# Variants of a helical minibinder against a CENP-V/GFA domain protein

The target was a CENP-V/GFA domain-containing protein from Alphaproteobacteria, possibly one domain of a longer chain.

Target sequence: MKGHCHCGAVRWQSDGKVAWSCYCHCADCRRNCAAPVTAFFGLPHESVTWSGDAPRIYRSTDRVERLFCGTCGTQMAYRNADDRVNIHLYTATLEDPSALPPRFHVFHTARLPWLDLQDDLPRFDRTAG

The site spanned strand residues, including A19, W20 and F104, the helical residue E46, and loops around K17, D82 to V85, R103, and P122 to G129.

The starting binder had 63 residues: QSFFAIDESLLTPDEREAYREKRRMADYMRKEMKEDGNDTPEMLARLDESIYAMFQAAVAKLQ

In silico complex, binder last:
């Protein structure tokens, strides 16, 4: 699978198996992406290869890095030092985002009250990250 | 370190609630992995480690 930023300067590819795919309602992801909800999925760290320009890194905490395109600002990925297994990639960076639908919601209690997604997917609350 | 090896009896009530939510999440993800044919021993071990990290982060945010 492959993905890229809005301008195409930062690109990624992976032959890894997707660990999960979900919606995230948390305030940090909303602020970081300037969006009412985000979608991301997990891939093994070692399976992801970056090409083109290197992503820029914003260290939002001592343990969290947020990778973005330095040219167009697209938020590409999230990684947490406590998660040695998976990097999180934003679904919207996929070449074909429709191929990897979210399978559940996290931080659902943090959702904006005017956003009401009508699906039967499981909802989880009180999760960080 | 293993999430599924955690002893719930050693957790505070707030920690236990976080644990039980992560357990429901892990059980759901294992079911999805099985349906997708991705429930190899390696993938299950990677899930365990990832959920453990999420649980530790949730616990660290409790006062």

Nothing was measured at the bench, so the structures and outcomes here are all computed predictions. Each candidate was made from, and compared with, the incumbent, the best design up to that point.

## 1. E32D

E32D, in the binder's first helix, left the ranking about where it was. It shortened the side chain and kept the charge. Neither this candidate nor the starting design could be placed reliably on the target, and the start remained the incumbent.

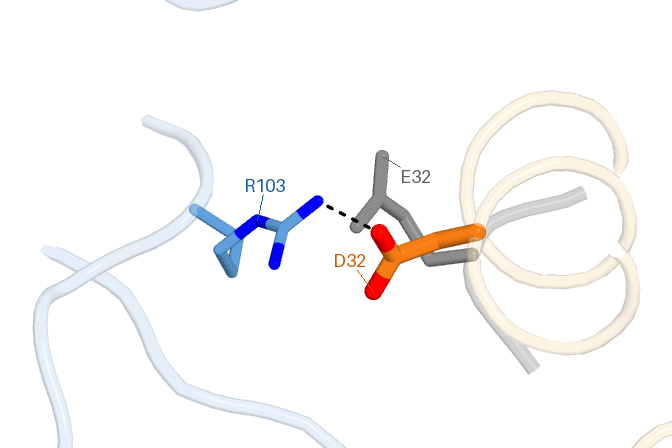
E32D near target R103, with the old side chain in gray, the new one in orange and the target residue in blue. Throughout, dashed lines are the polar contacts of just the one model drawn; the text goes by what most predictions agree on, which may be fewer bonds.

## 2. M25H

M25H, also in helix 1, ranked lower. A flexible hydrophobic side chain gave way to a more polar ring, but with both placements uncertain, no contact could explain the loss.

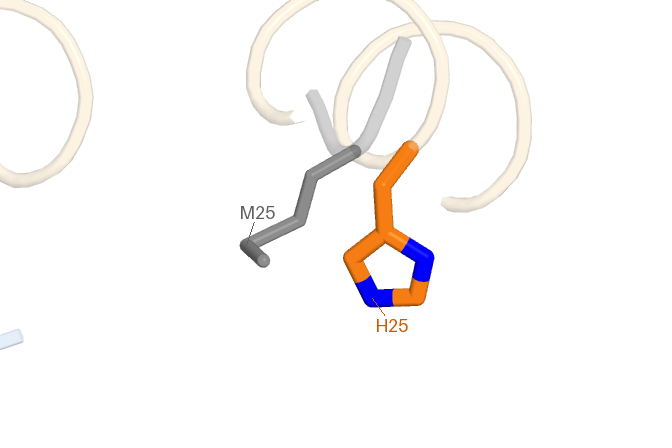
M25H, with the old binder laid onto the new pose and no target residue near enough to draw.

## 3. E21N and Y28F

Together, E21N and Y28F ranked worse. Helix 1 lost a charge and a hydroxyl, and the binder still had no dependable orientation. The effects of the two mutations could not be separated.

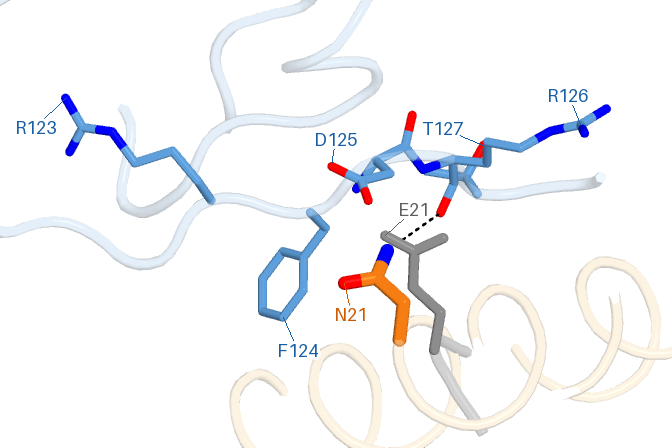
E21N beside target residues R123 to T127.

## 4. N38D and E49Q

Pairing N38D in the binder's loop with E49Q in helix 2 made no appreciable difference. The pair effectively relocated a negative charge, left the docking unresolved and was not kept.

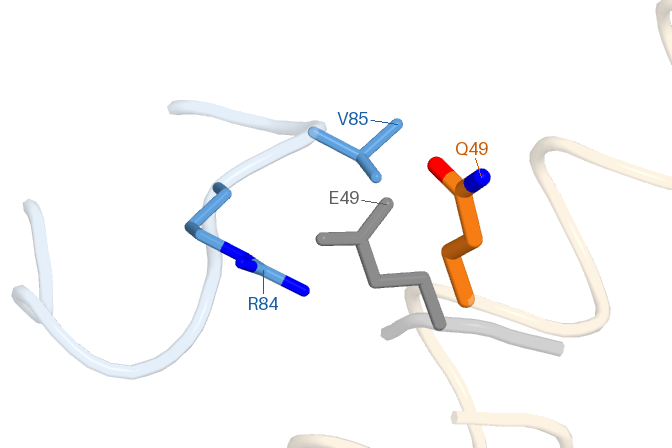
E49Q with target R84 and V85.

## 5. A18I and M33Y

The candidate carrying A18I and M33Y, both in helix 1, ranked far higher and became the incumbent. For the first time, the binder took up a well-defined position. Its Y33 lay against target A19 and hydrogen-bonded to that residue's backbone, while I18 made no consistent contact. That pointed to the tyrosine, whose ring and hydroxyl can pack and bond at once, although neither mutation was tried alone.

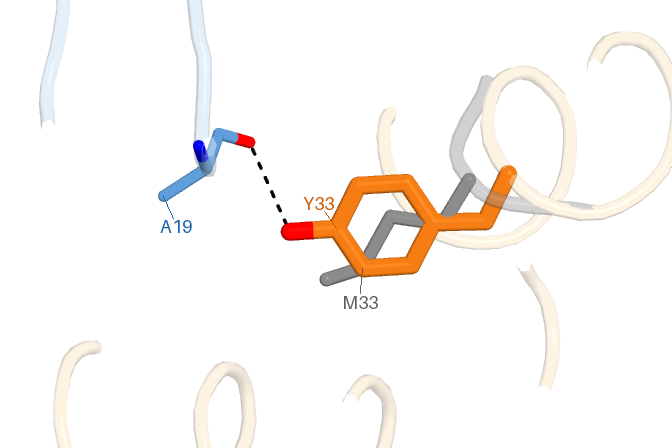
M33Y with target A19.

## 6. Y33L

Y33L was predicted to weaken binding. Leucine only grazed target A19, and the backbone hydrogen bond disappeared. The binder shifted: its R46 traded a salt bridge with target E46 for backbone hydrogen bonds to K17 and G42, and its S50 let go of target D83 and V85. The tyrosine therefore seemed to help position both helices.

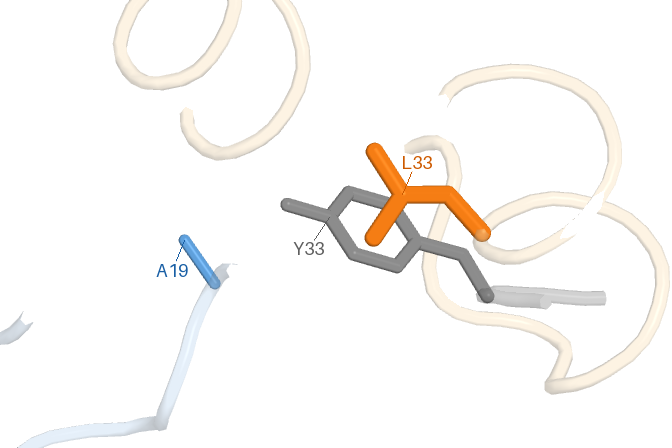
Y33L with target A19.

## 7. Y33L and S50Q

Combining Y33L with S50Q in helix 2 ranked far worse, and the complex could no longer be modelled with confidence. In the incumbent, S50 nestled against target W20 and V85 and hydrogen-bonded to D83 and N86. Since Y33L alone had cost less, glutamine probably added to the damage by crowding a space suited to serine.

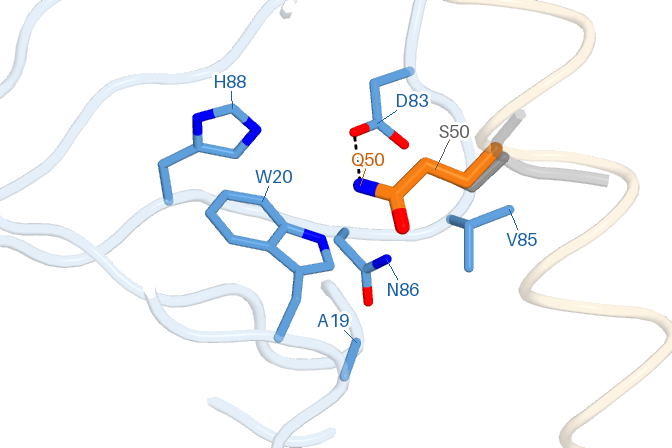
S50Q among target W20, D83, V85 and N86.

## 8. Y28W

With Y28W in helix 1, the design ranked far lower. Tyrosine had rested on target F104 and P122 and hydrogen-bonded to the R103 backbone. Tryptophan packed against those residues and F124 but lost the bond, and binder S50 lost its contacts with target D83 and V85. Extra aromatic surface apparently could not replace a well-placed hydroxyl.

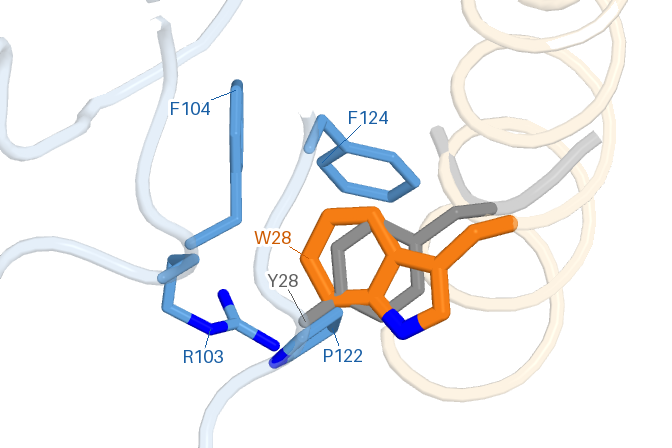
Y28W among target R103, F104, P122 and F124.

## 9. R46V

The helix 2 mutation R46V ranked worse. Arginine had stretched across target P44 and V85 and formed a salt bridge with target E46, whereas valine touched only V85. Binder S50 and A57 also lost contacts, suggesting that the long, positive side chain helped seat this helix.

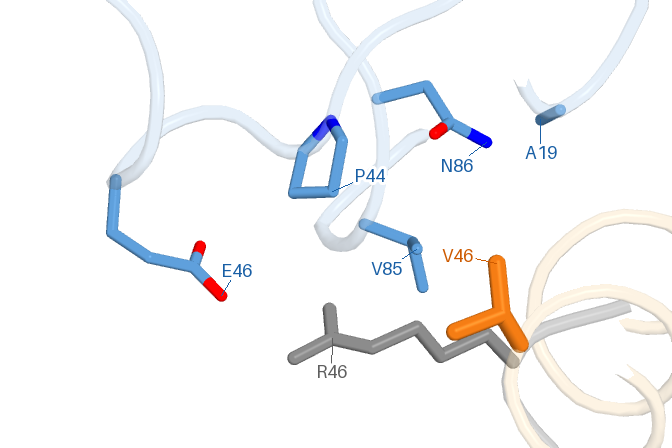
R46V with target P44, E46 and V85.

## 10. M43K

M43K, earlier in helix 2, was predicted to weaken binding greatly. Methionine had offered target K17 a neutral surface. Lysine kept that contact but brought like charges together, making repulsion the likely cause. The salt bridge from binder D36 to target R103 was also lost.

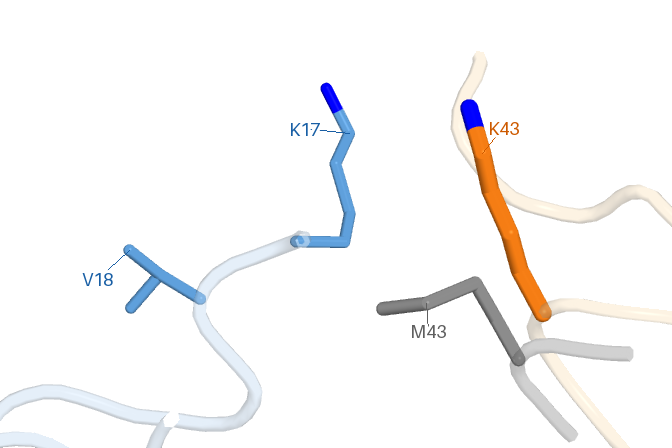
M43K beside target K17 and V18.

## 11. E32L

E32L ranked higher and was carried forward. Glutamate had both packed against target R103 and formed a salt bridge with it, and leucine kept only the packing. Perhaps a hydrophobic neighbour better suited the arginine's aliphatic stem, with binder D36 already available to pair with its charge.

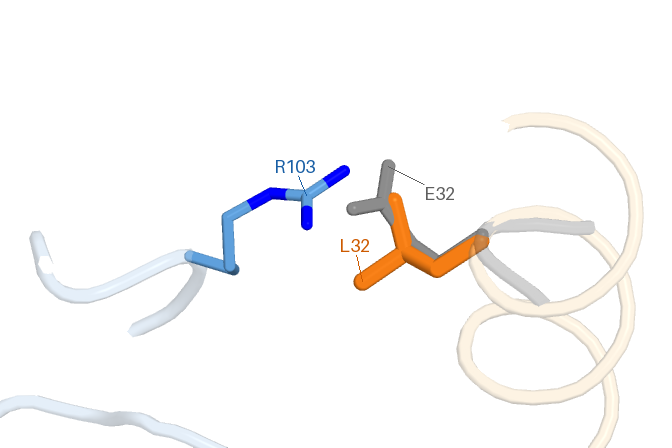
E32L with target R103.

## 12. Y28I and S50D

Y28I with S50D ranked below the new incumbent. Isoleucine still touched target P122 and F124 but lost F104 and the hydrogen bond to the R103 backbone. Aspartate hydrogen-bonded to target W20 and N86, yet placed a negative charge beside D83, formerly serine's partner. Either mutation, or both, could have been responsible.

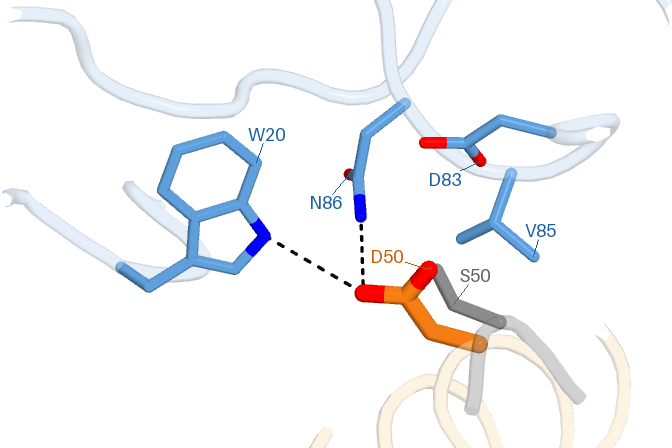
S50D among target W20, D83, V85 and N86.

## 13. M29Y

In helix 1, M29Y ranked worse. Both side chains lay against target W20 and F104, and the candidate even gained contacts elsewhere, so the contacts did not explain the result. Flexible methionine may simply have fitted those rings better.

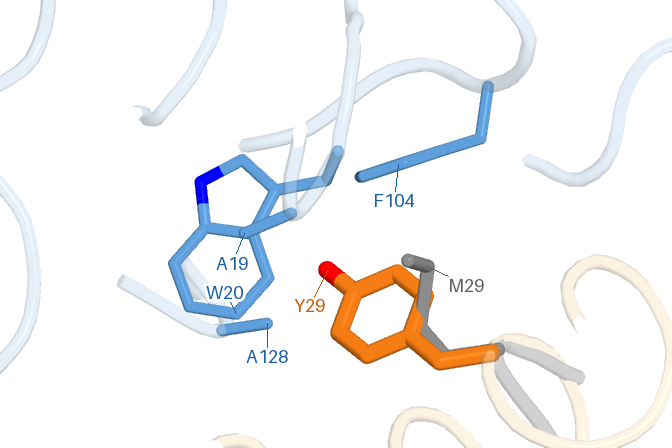
M29Y with target A19, W20, F104 and A128.

## 14. K61Y

K61Y, near the end of helix 2, ranked about level with the incumbent and was not retained. A hydrogen bond to the backbone of target G129 gave way to packing against target R63, apparently an even exchange.

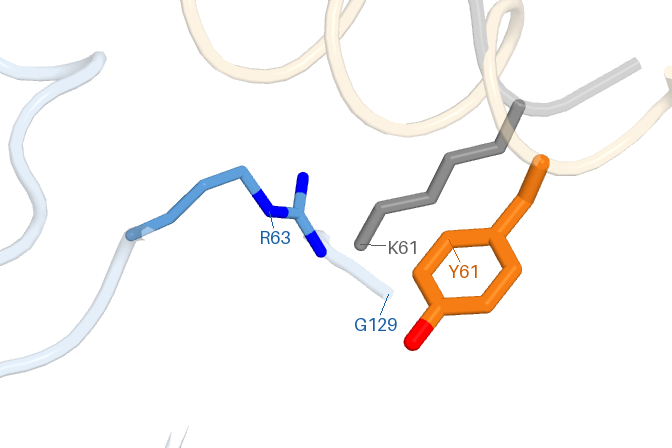
K61Y with target R63 and G129.

## 15. Y33E

The Y33E candidate ranked far lower. With tyrosine's packing and hydrogen bond at target A19 removed, the binder had no reliable placement. Glutamate has no ring and normally cannot donate a side-chain hydrogen bond, shortcomings it shares with leucine and methionine that may explain the preference for tyrosine.

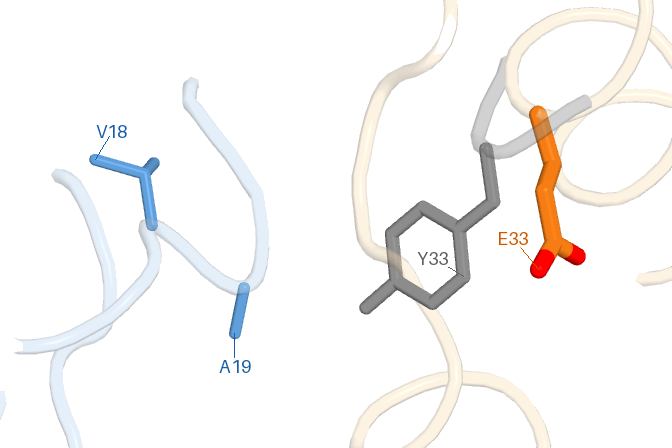
Y33E near target V18 and A19.

## 16. A58E

A58E in helix 2 was predicted to strengthen binding and joined the incumbent. Alanine had scarcely reached target G129, whereas glutamate formed a salt bridge with R126. Binder I18 and E21 also settled against that arginine, and binder M25 exchanged target F104 for A128. A closer hold on the target's tail seemingly outweighed the loss of the hydrogen bond from binder S50 to target N86.

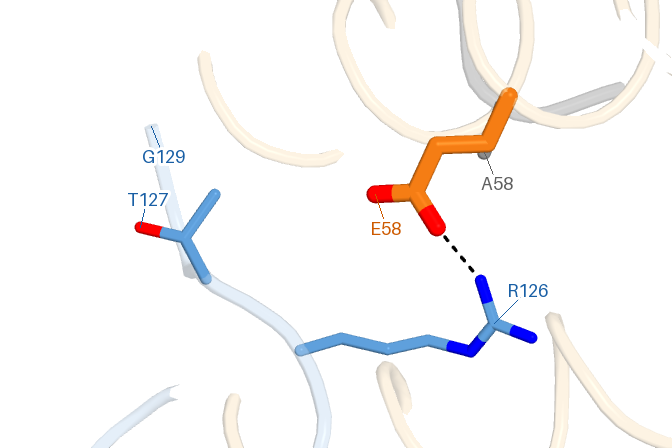
A58E with target R126, T127 and G129.

## 17. I51M

I51M, also in helix 2, ranked better and was kept. Isoleucine had only brushed target A128, while the longer, unbranched methionine packed against G129. Binder K22 gained a hydrogen bond to the same glycine's backbone, so the added reach probably helped settle the end of the target chain.

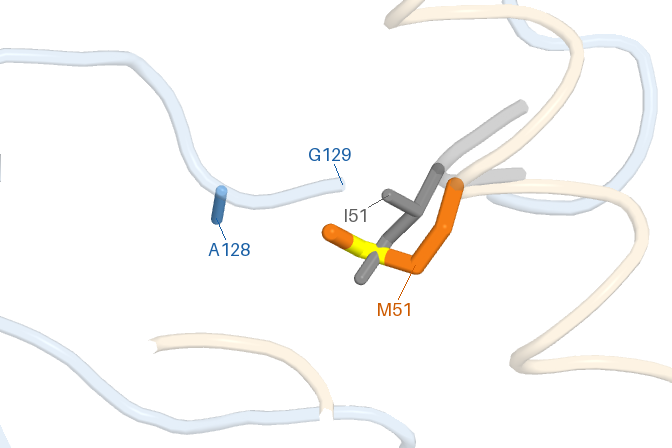
I51M with target A128 and G129.

## The final design and what the target wants

Candidate 17 was the best overall. It carried A18I, E32L, M33Y, I51M and A58E, ranked far above the start and had a confidently predicted interface.

Final sequence: QSFFAIDESLLTPDEREIYREKRRMADYMRKLYKEDGNDTPEMLARLDESMYAMFQAEVAKLQ

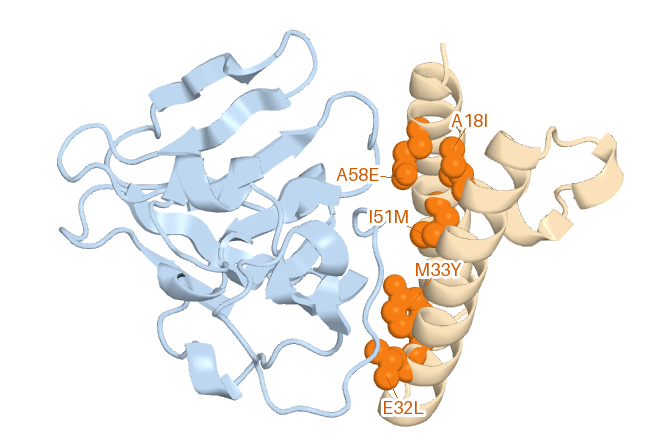
The whole final complex, with the target in pale blue, the binder in pale orange and side chains that differ from the start as orange spheres.

On helix 1, the predictions favored tyrosines at 28 and 33, each combining packing with a hydrogen bond to the target backbone, at R103 and A19 respectively. Between them, they preferred methionine at 29 against target W20 and F104, and leucine at 32 against R103, whose charge was met by binder D36.

On helix 2, they favored neutral methionine at 43 beside target K17, arginine at 46 opposite target E46, and probably a small, uncharged hydrogen-bonding residue at 50. The target's tail was best served by methionine at 51 against G129 and glutamate at 58 facing R126, with binder I18, E21, K22 and M25 lining the same stretch.

The predictions disfavored replacing either tyrosine, putting a bulky ring at 29, removing the long cation at 46, or setting a positive charge beside target K17. Less certainly, because those mutations came in pairs, they also argued against a larger or acidic side chain at 50, next to target D83.